The binder covered an exposed strand edge, the helices on either side of it and an acidic patch on its target, a Tc1-like transposase DDE domain-containing protein from the Terrabacteria group. All structures and outcomes here were predicted by computer, and none was checked by experiment.

Target sequence: MVVIDEIGSNLDLTPTHAWAPVGERAVASAPRNTPLNTTTIASLTHQGMGPALIVKGGVDRLTFETYLSQVLAPTLQPGQVVLVDNLSAHTSPRAQEIVAACGCRLRYLPPYSPDYSPIELAFAQIKADLRRAAARTADKLEDAIARALQQISAADARAFFQHCGYRFPPNLDQWFCT

Starting 75-residue minibinder: QDIRNRDPDVVVIDAAGEKIQIYVDPDGRRVYARRGDRVVDLPLDAPDRKISTRPPGLRVDIAVVARAVKASAAQ

A model of the two together, with the target as the first chain:
Amino acid sequence: MVVIDEIGSNLDLTPTHAWAPVGERAVASAPRNTPLNTTTIASLTHQGMGPALIVKGGVDRLTFETYLSQVLAPTLQPGQVVLVDNLSAHTSPRAQEIVAACGCRLRYLPPYSPDYSPIELAFAQIKADLRRAAARTADKLEDAIARALQQISAADARAFFQHCGYRFPPNLDQWFCT
Amino acid sequence: QDIRNRDPDVVVIDAAGEKIQIYVDPDGRRVYARRGDRVVDLPLDAPDRKISTRPPGLRVDIAVVARAVKASAAQ
Repeated sequence: MVVIDEIGSNLDLTPTHAWAPVGERAVASAPRNTPLNTTTIASLTHQGMGPALIVKGGVDRLTFETYLSQVLAPTLQPGQVVLVDNLSAHTSPRAQEIVAACGCRLRYLPPYSPDYSPIELAFAQIKADLRRAAARTADKLEDAIARALQQISAADARAFFQHCGYRFPPNLDQWFCT
Repeated sequence: QDIRNRDPDVVVIDAAGEKIQIYVDPDGRRVYARRGDRVVDLPLDAPDRKISTRPPGLRVDIAVVARAVKASAAQ
């Protein structure tokens, strides 16, 4: 089982002032018209986080297909199920072809599913790590992302899958989120 | 053309956790891949090919990303 999702992140460009409980200070928190948000496409398996692609701005179909064919595919093993949410950027005939060429199956979560996917639990931990890092440059943000991904252990990943009701070791054909 | 002074256009974190930074020249005709202090110049497949580098129309050429990753991993 390989679960794919995206996480957004931004540079911390706020002034390094002490936190204060003054109501008027909140008005000035729009720093400058900042560059586009950074989006990270990542994957989760029972062994931890897989490879990631970091882009500026949102993820479109072409960017998602690039992640599949050029970044993720070299790590795929025949018989794996690749699972992603049912967004328009993820639903393309070419995405299906790319995954099928690896001997794998691409499956979509049902629309409006209320259940947390295992990768969202990993992203919650990663978001906390990124907030603590408070990166002020793109290079530092990229390094913080790489470190946060690496800190997700195999034991963490298995716990995330178990928390969401997934079983291990999976028979790859038994894991369907329907 | 000092890529060390600008943000990368695309970054790959490989399965080992290593960072590969990809830069596209402002004219869209040349691509560089950086892994740490090592930088590799990646010629495009076609000499007339241009890559958009500006939002919102920024689209990273996918074949270029693949070549950047492979080239940066070579001995």

Initially, binder V11 and I13 paired through backbone hydrogen bonds with target I54 and A52, while binder K19 and Q21 faced the acidic patch. Each variant was compared with the parent sequence, the best design up to that point. Below, target residues are labelled as such; all others are the binder's.

## Variant 1

With P8->D + V12->T + A16->V, predicted affinity fell sharply. No reliable binding arrangement emerged. In the parent sequence, loop residue P8 had rested against target E142 and strand residue V12 against target V71. Aspartate near a glutamate, or a hydroxyl against a nonpolar side chain, could each be costly, but neither was tested alone.

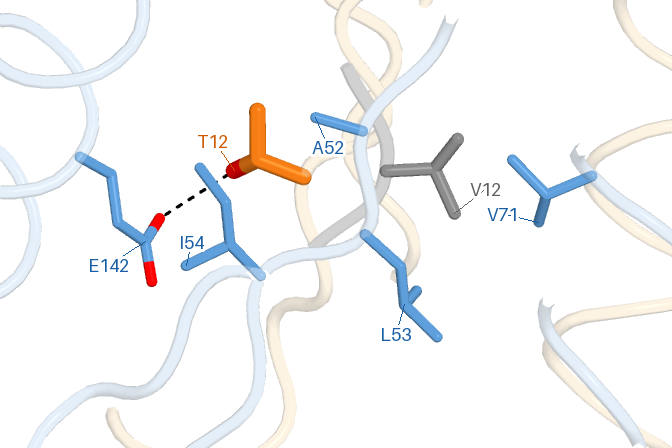
V12->T near target L53 and V71, with the old side chain gray, the new one orange and target residues blue. Each close-up shows one of several predicted models, with close polar atoms joined by dashes; only those that persist from model to model count as bonds in the text.

## Variant 2

D7->L + I13->P + K19->A also brought a steep fall in predicted affinity. The complex could not be modelled with confidence. Proline lacks the backbone NH used in strand pairing, so it may have disrupted the bond between position 13 and target A52. Alanine could not replace the salt bridges from K19 to target D139, E142 and D143.

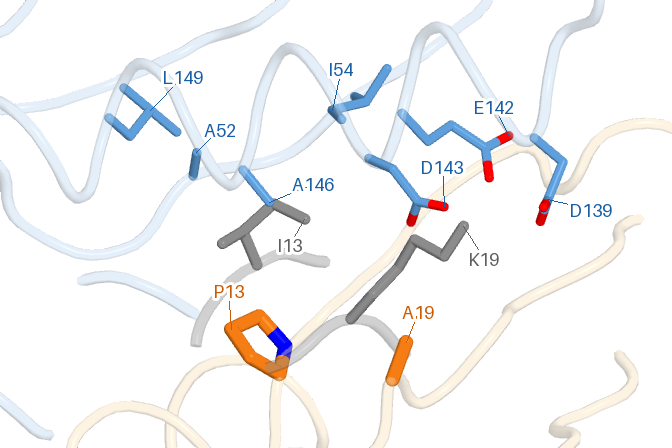
I13->P and K19->A, laid onto the earlier pose, with target A52, I54, D139, E142 and D143.

## Variant 3

Predicted affinity rose with V12->I. Valine had reached target V71; isoleucine, one carbon larger and similarly suited to a strand, also reached target L53. Elsewhere, L58 gained contact with target V71, suggesting a better-filled hydrophobic patch. This variant became the parent sequence.

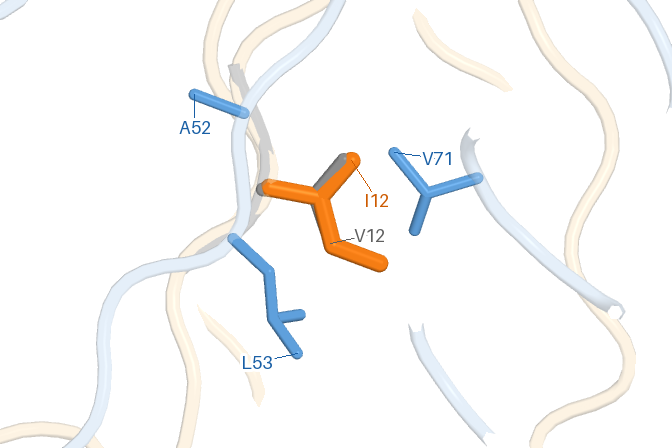
V12->I beside target A52, L53 and V71.

## Variant 4

A16->Q + V65->Y + R67->Y lowered predicted affinity. On the binder's helix, V65 had only grazed target T66, whereas tyrosine lay against target L62, T63 and T66 and hydrogen-bonded to that T63. Y67 made no lasting contact. However, the binder shifted, separating I12 from target L53 and L58 from target P74, which may have outweighed the local gain.

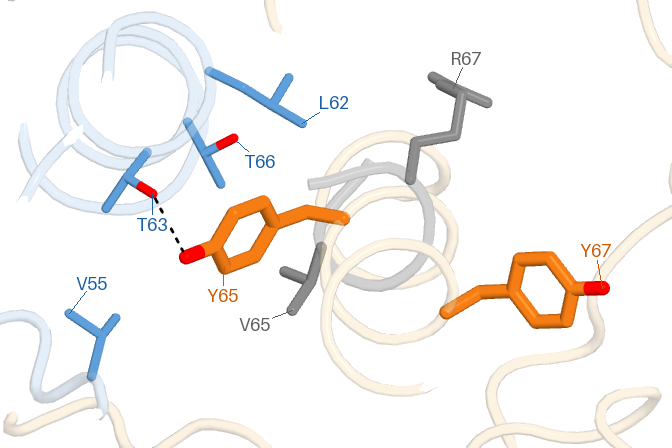
V65->Y and R67->Y with target V55, L62, T63 and T66.

## Variant 5

The combination D9->F + Q21->E + V60->I produced a large fall in predicted affinity. Q21, on the second strand, had hydrogen-bonded to target D139 and E142; glutamate put a negative charge beside both, a likely source of repulsion. F9 found no steady partner, and in the altered pose position 60 left target Q70 for target V55, T63 and T66.

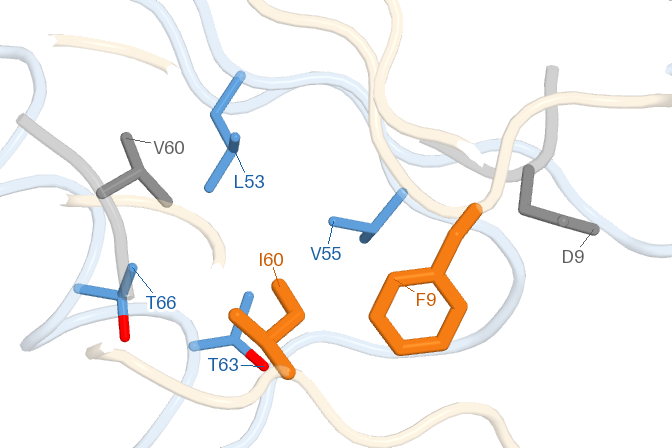
V60->I and D9->F with target L53, V55, T63 and T66, the old binder laid onto the new pose.

## Variant 6

Predicted affinity fell under P8->A + I12->V + R54->P. Restoring valine removed the contact with target L53, and L58 came away from target V71 and P74 as the binder moved. Positions 8 and 54 had little or no target contact before or after. The result fit the advantage of isoleucine in variant 3, although the other substitutions may have contributed.

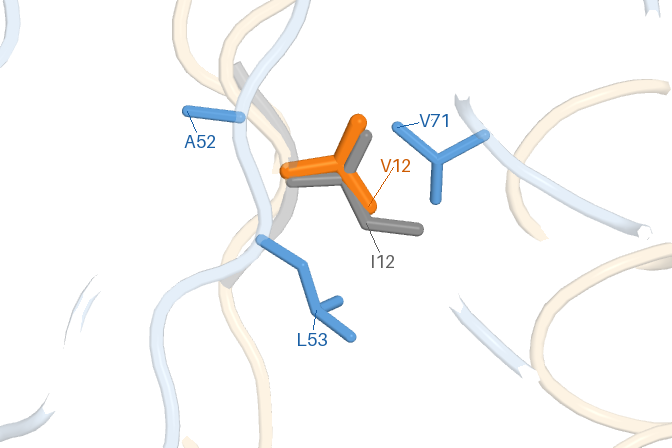
I12->V next to target A52, L53 and V71.

## Variant 7

On its own, A63->V reduced predicted affinity. Neither side chain at this helix position held a target contact, yet the pose changed: L58 lost target V71, and V60 and D61 lost target Q70. The effect was presumably indirect.

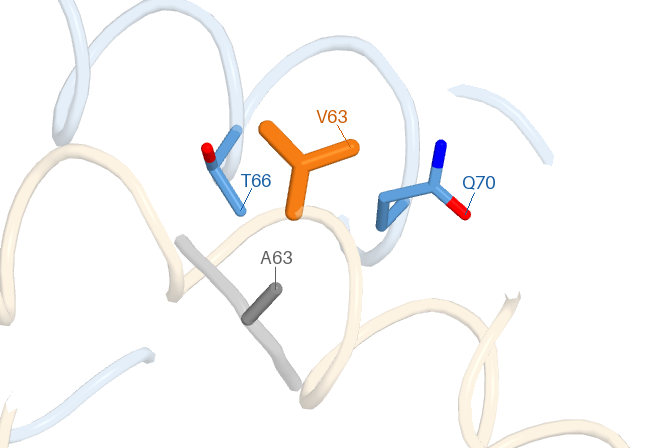
A63->V with target T66 and Q70, the old binder laid onto the new pose.

## Variant 8

A16->G + Q21->R + D61->K led to a fall in predicted affinity. Arginine formed a salt bridge with target D139, replacing glutamine's hydrogen bonds to target D139 and E142. K61 touched target Q70 but lacked the backbone hydrogen bond of D61. Both I12 and L58 lost hydrophobic contacts, so a complementary charge did not guarantee an overall gain.

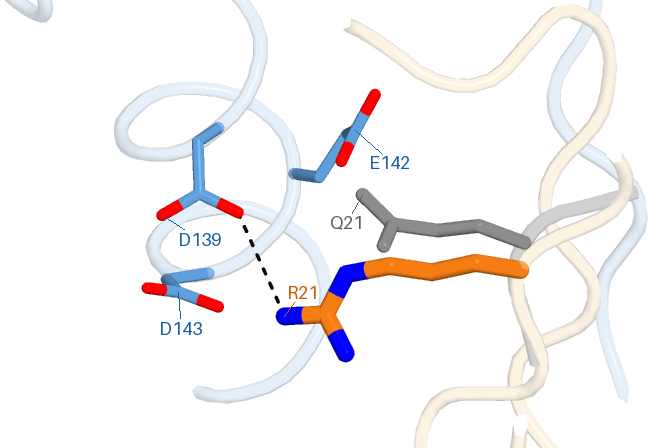
Q21->R facing target D139, E142 and D143.

## Variant 9

Predicted affinity held about steady with A16->N. Both side chains merely brushed target Q150 from their loop, and the parent sequence was retained.

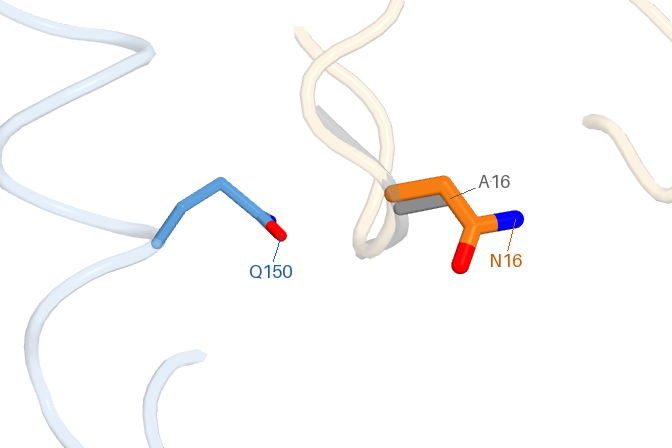
A16->N near target Q150.

## Variant 10

After S72->V, predicted affinity fell. The serine, on the binder's helix, had hydrogen-bonded to target D60, which valine's side chain cannot do. Losing that anchor may explain why the binder shifted, pulling I12 off target L53 and L58 off target V71 and P74.

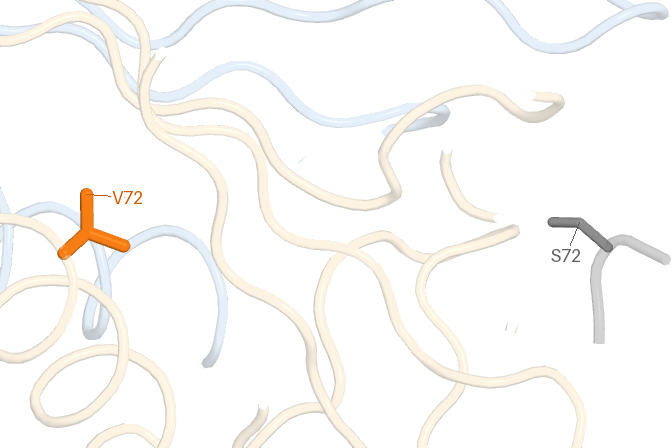
S72->V, the old binder laid onto the new pose, with no target residue close enough to draw.

## Variant 11

V11->I left predicted affinity essentially unchanged. Isoleucine preserved the backbone pairing with target I54 and the contacts with target I54 and E142, while I13 lost touch with that isoleucine. Unlike at position 12, the extra carbon found no new partner, and the substitution was not kept.

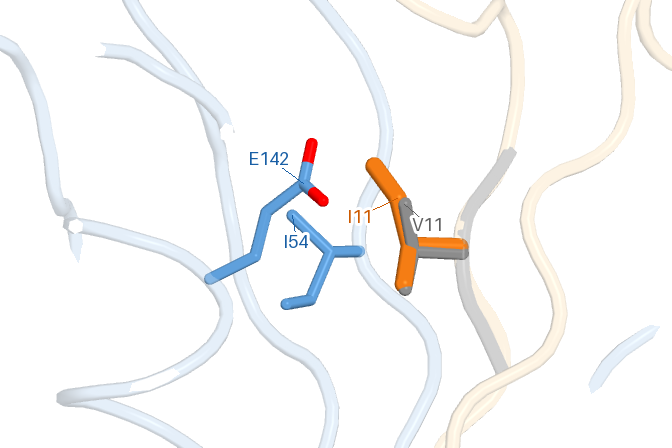
V11->I against target I54 and E142.

## Variant 12

A16->N + D48->G + R59->T raised predicted affinity. N16 and T59 only skimmed target Q150 and Q70, respectively, as their predecessors had, and loop position 48 remained without a partner. Elsewhere, V10 gained target V55 and I13 gained target I145, while some other contacts disappeared. A16->N alone had been neutral, and the contacts did not reveal which substitution helped. All three entered the parent sequence.

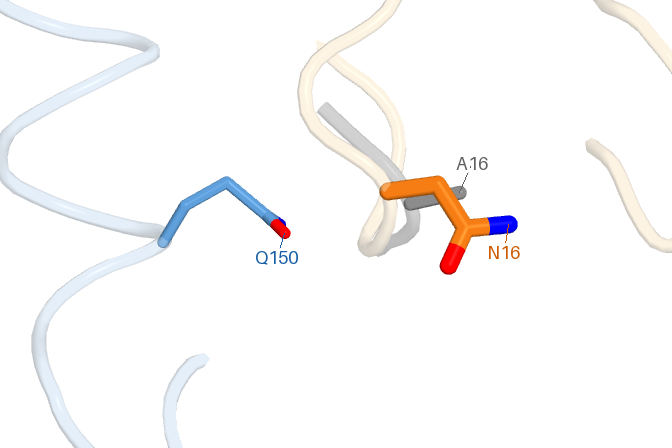
A16->N alongside target Q150.

## Variant 13

Predicted affinity rose with D7->E + P56->A + A63->V. In its loop, D7 had touched target A138; the longer glutamate kept that contact and formed a salt bridge with target K56, while D9 lost its own bridge to that lysine. Positions 56 and 63 had no steady target contacts. Since A63->V alone had been unfavorable in an earlier background, E7 was a plausible but unproven contributor. All three were carried forward.

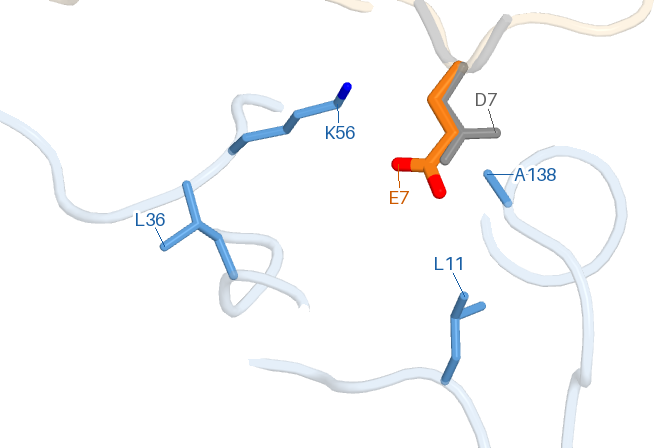
D7->E among target L11, L36, K56 and A138.

## Variant 14

For E7->D + D14->E + A68->E, predicted affinity fell heavily. No dependable pose was found. Shortening E7 may have broken its bridge to target K56, although aspartate had been tolerated there before. A68 had sat against target L62 and T66, where a larger, charged glutamate might fit poorly. D14 had been only marginally near target P51.

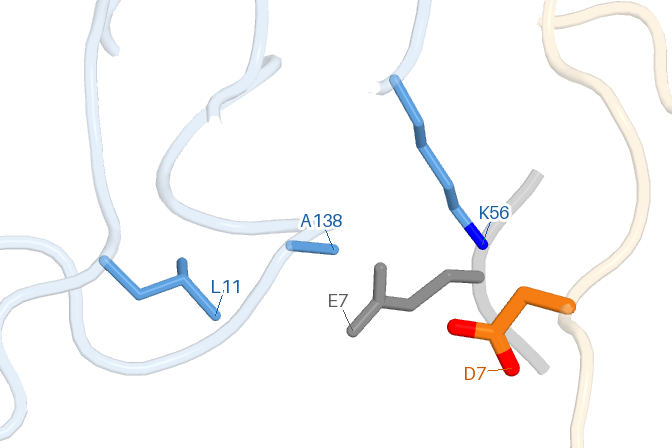
E7->D, laid onto the earlier pose, with target L11, K56 and A138.

## Variant 15

E7->R + L58->Y + Q75->K sent predicted affinity sharply down. Arginine reached target L36 and hydrogen-bonded to target T38, but placed a positive charge beside target K56, where there had been a salt bridge. Y58 kept leucine's contact with target P74 but lost target V71, and position 75 stayed unengaged. Repulsion and poorer hydrophobic fit could both have mattered.

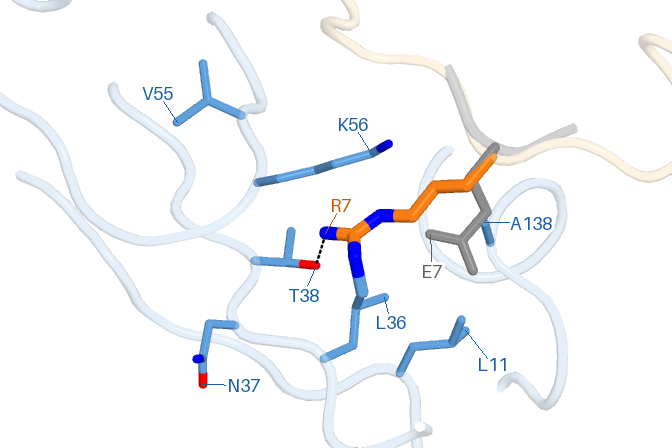
E7->R with target L36, T38, K56 and A138.

## What the target wants

The best design was variant 13, with predicted affinity far above the starting design's. It carried D7->E + V12->I + A16->N + D48->G + P56->A + R59->T + A63->V.

Final sequence: QDIRNREPDVVIIDANGEKIQIYVDPDGRRVYARRGDRVVDLPLDAPGRKISTRPAGLTVDIVVVARAVKASAAQ

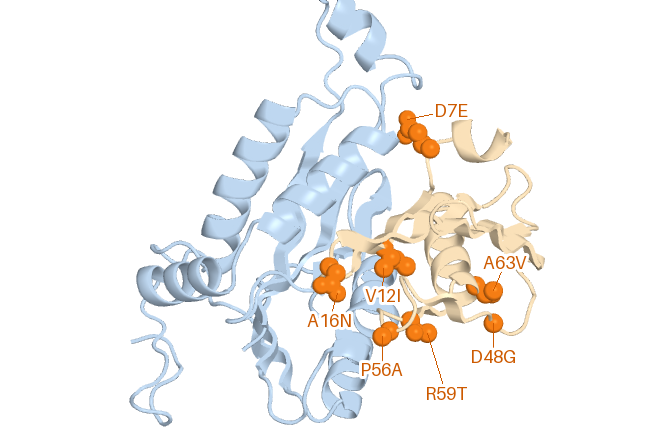
The final complex, with the target pale blue, the binder pale orange and side chains that differ from the start as orange spheres.

The predictions favored a binder strand paired with target A52 and I54, with valine or isoleucine at position 11 and isoleucine at 13. They also favored aliphatic side chains against target V71: I12, the only gain isolated by a single substitution, and L58, which also covered target P74.

Around this core, the preferred designs had K19 and a neutral Q21 facing the acidic patch, E7 near target K56, a small A68 against target L62 and T66, and the S72 hydroxyl by target D60. Apart from S72, these preferences rested on combined substitutions.

The predictions argued against proline in the paired strand, like charges beside target K56, D139 or E142, and substitutions that gained a local contact while drawing I12 and L58 away from their hydrophobic partners.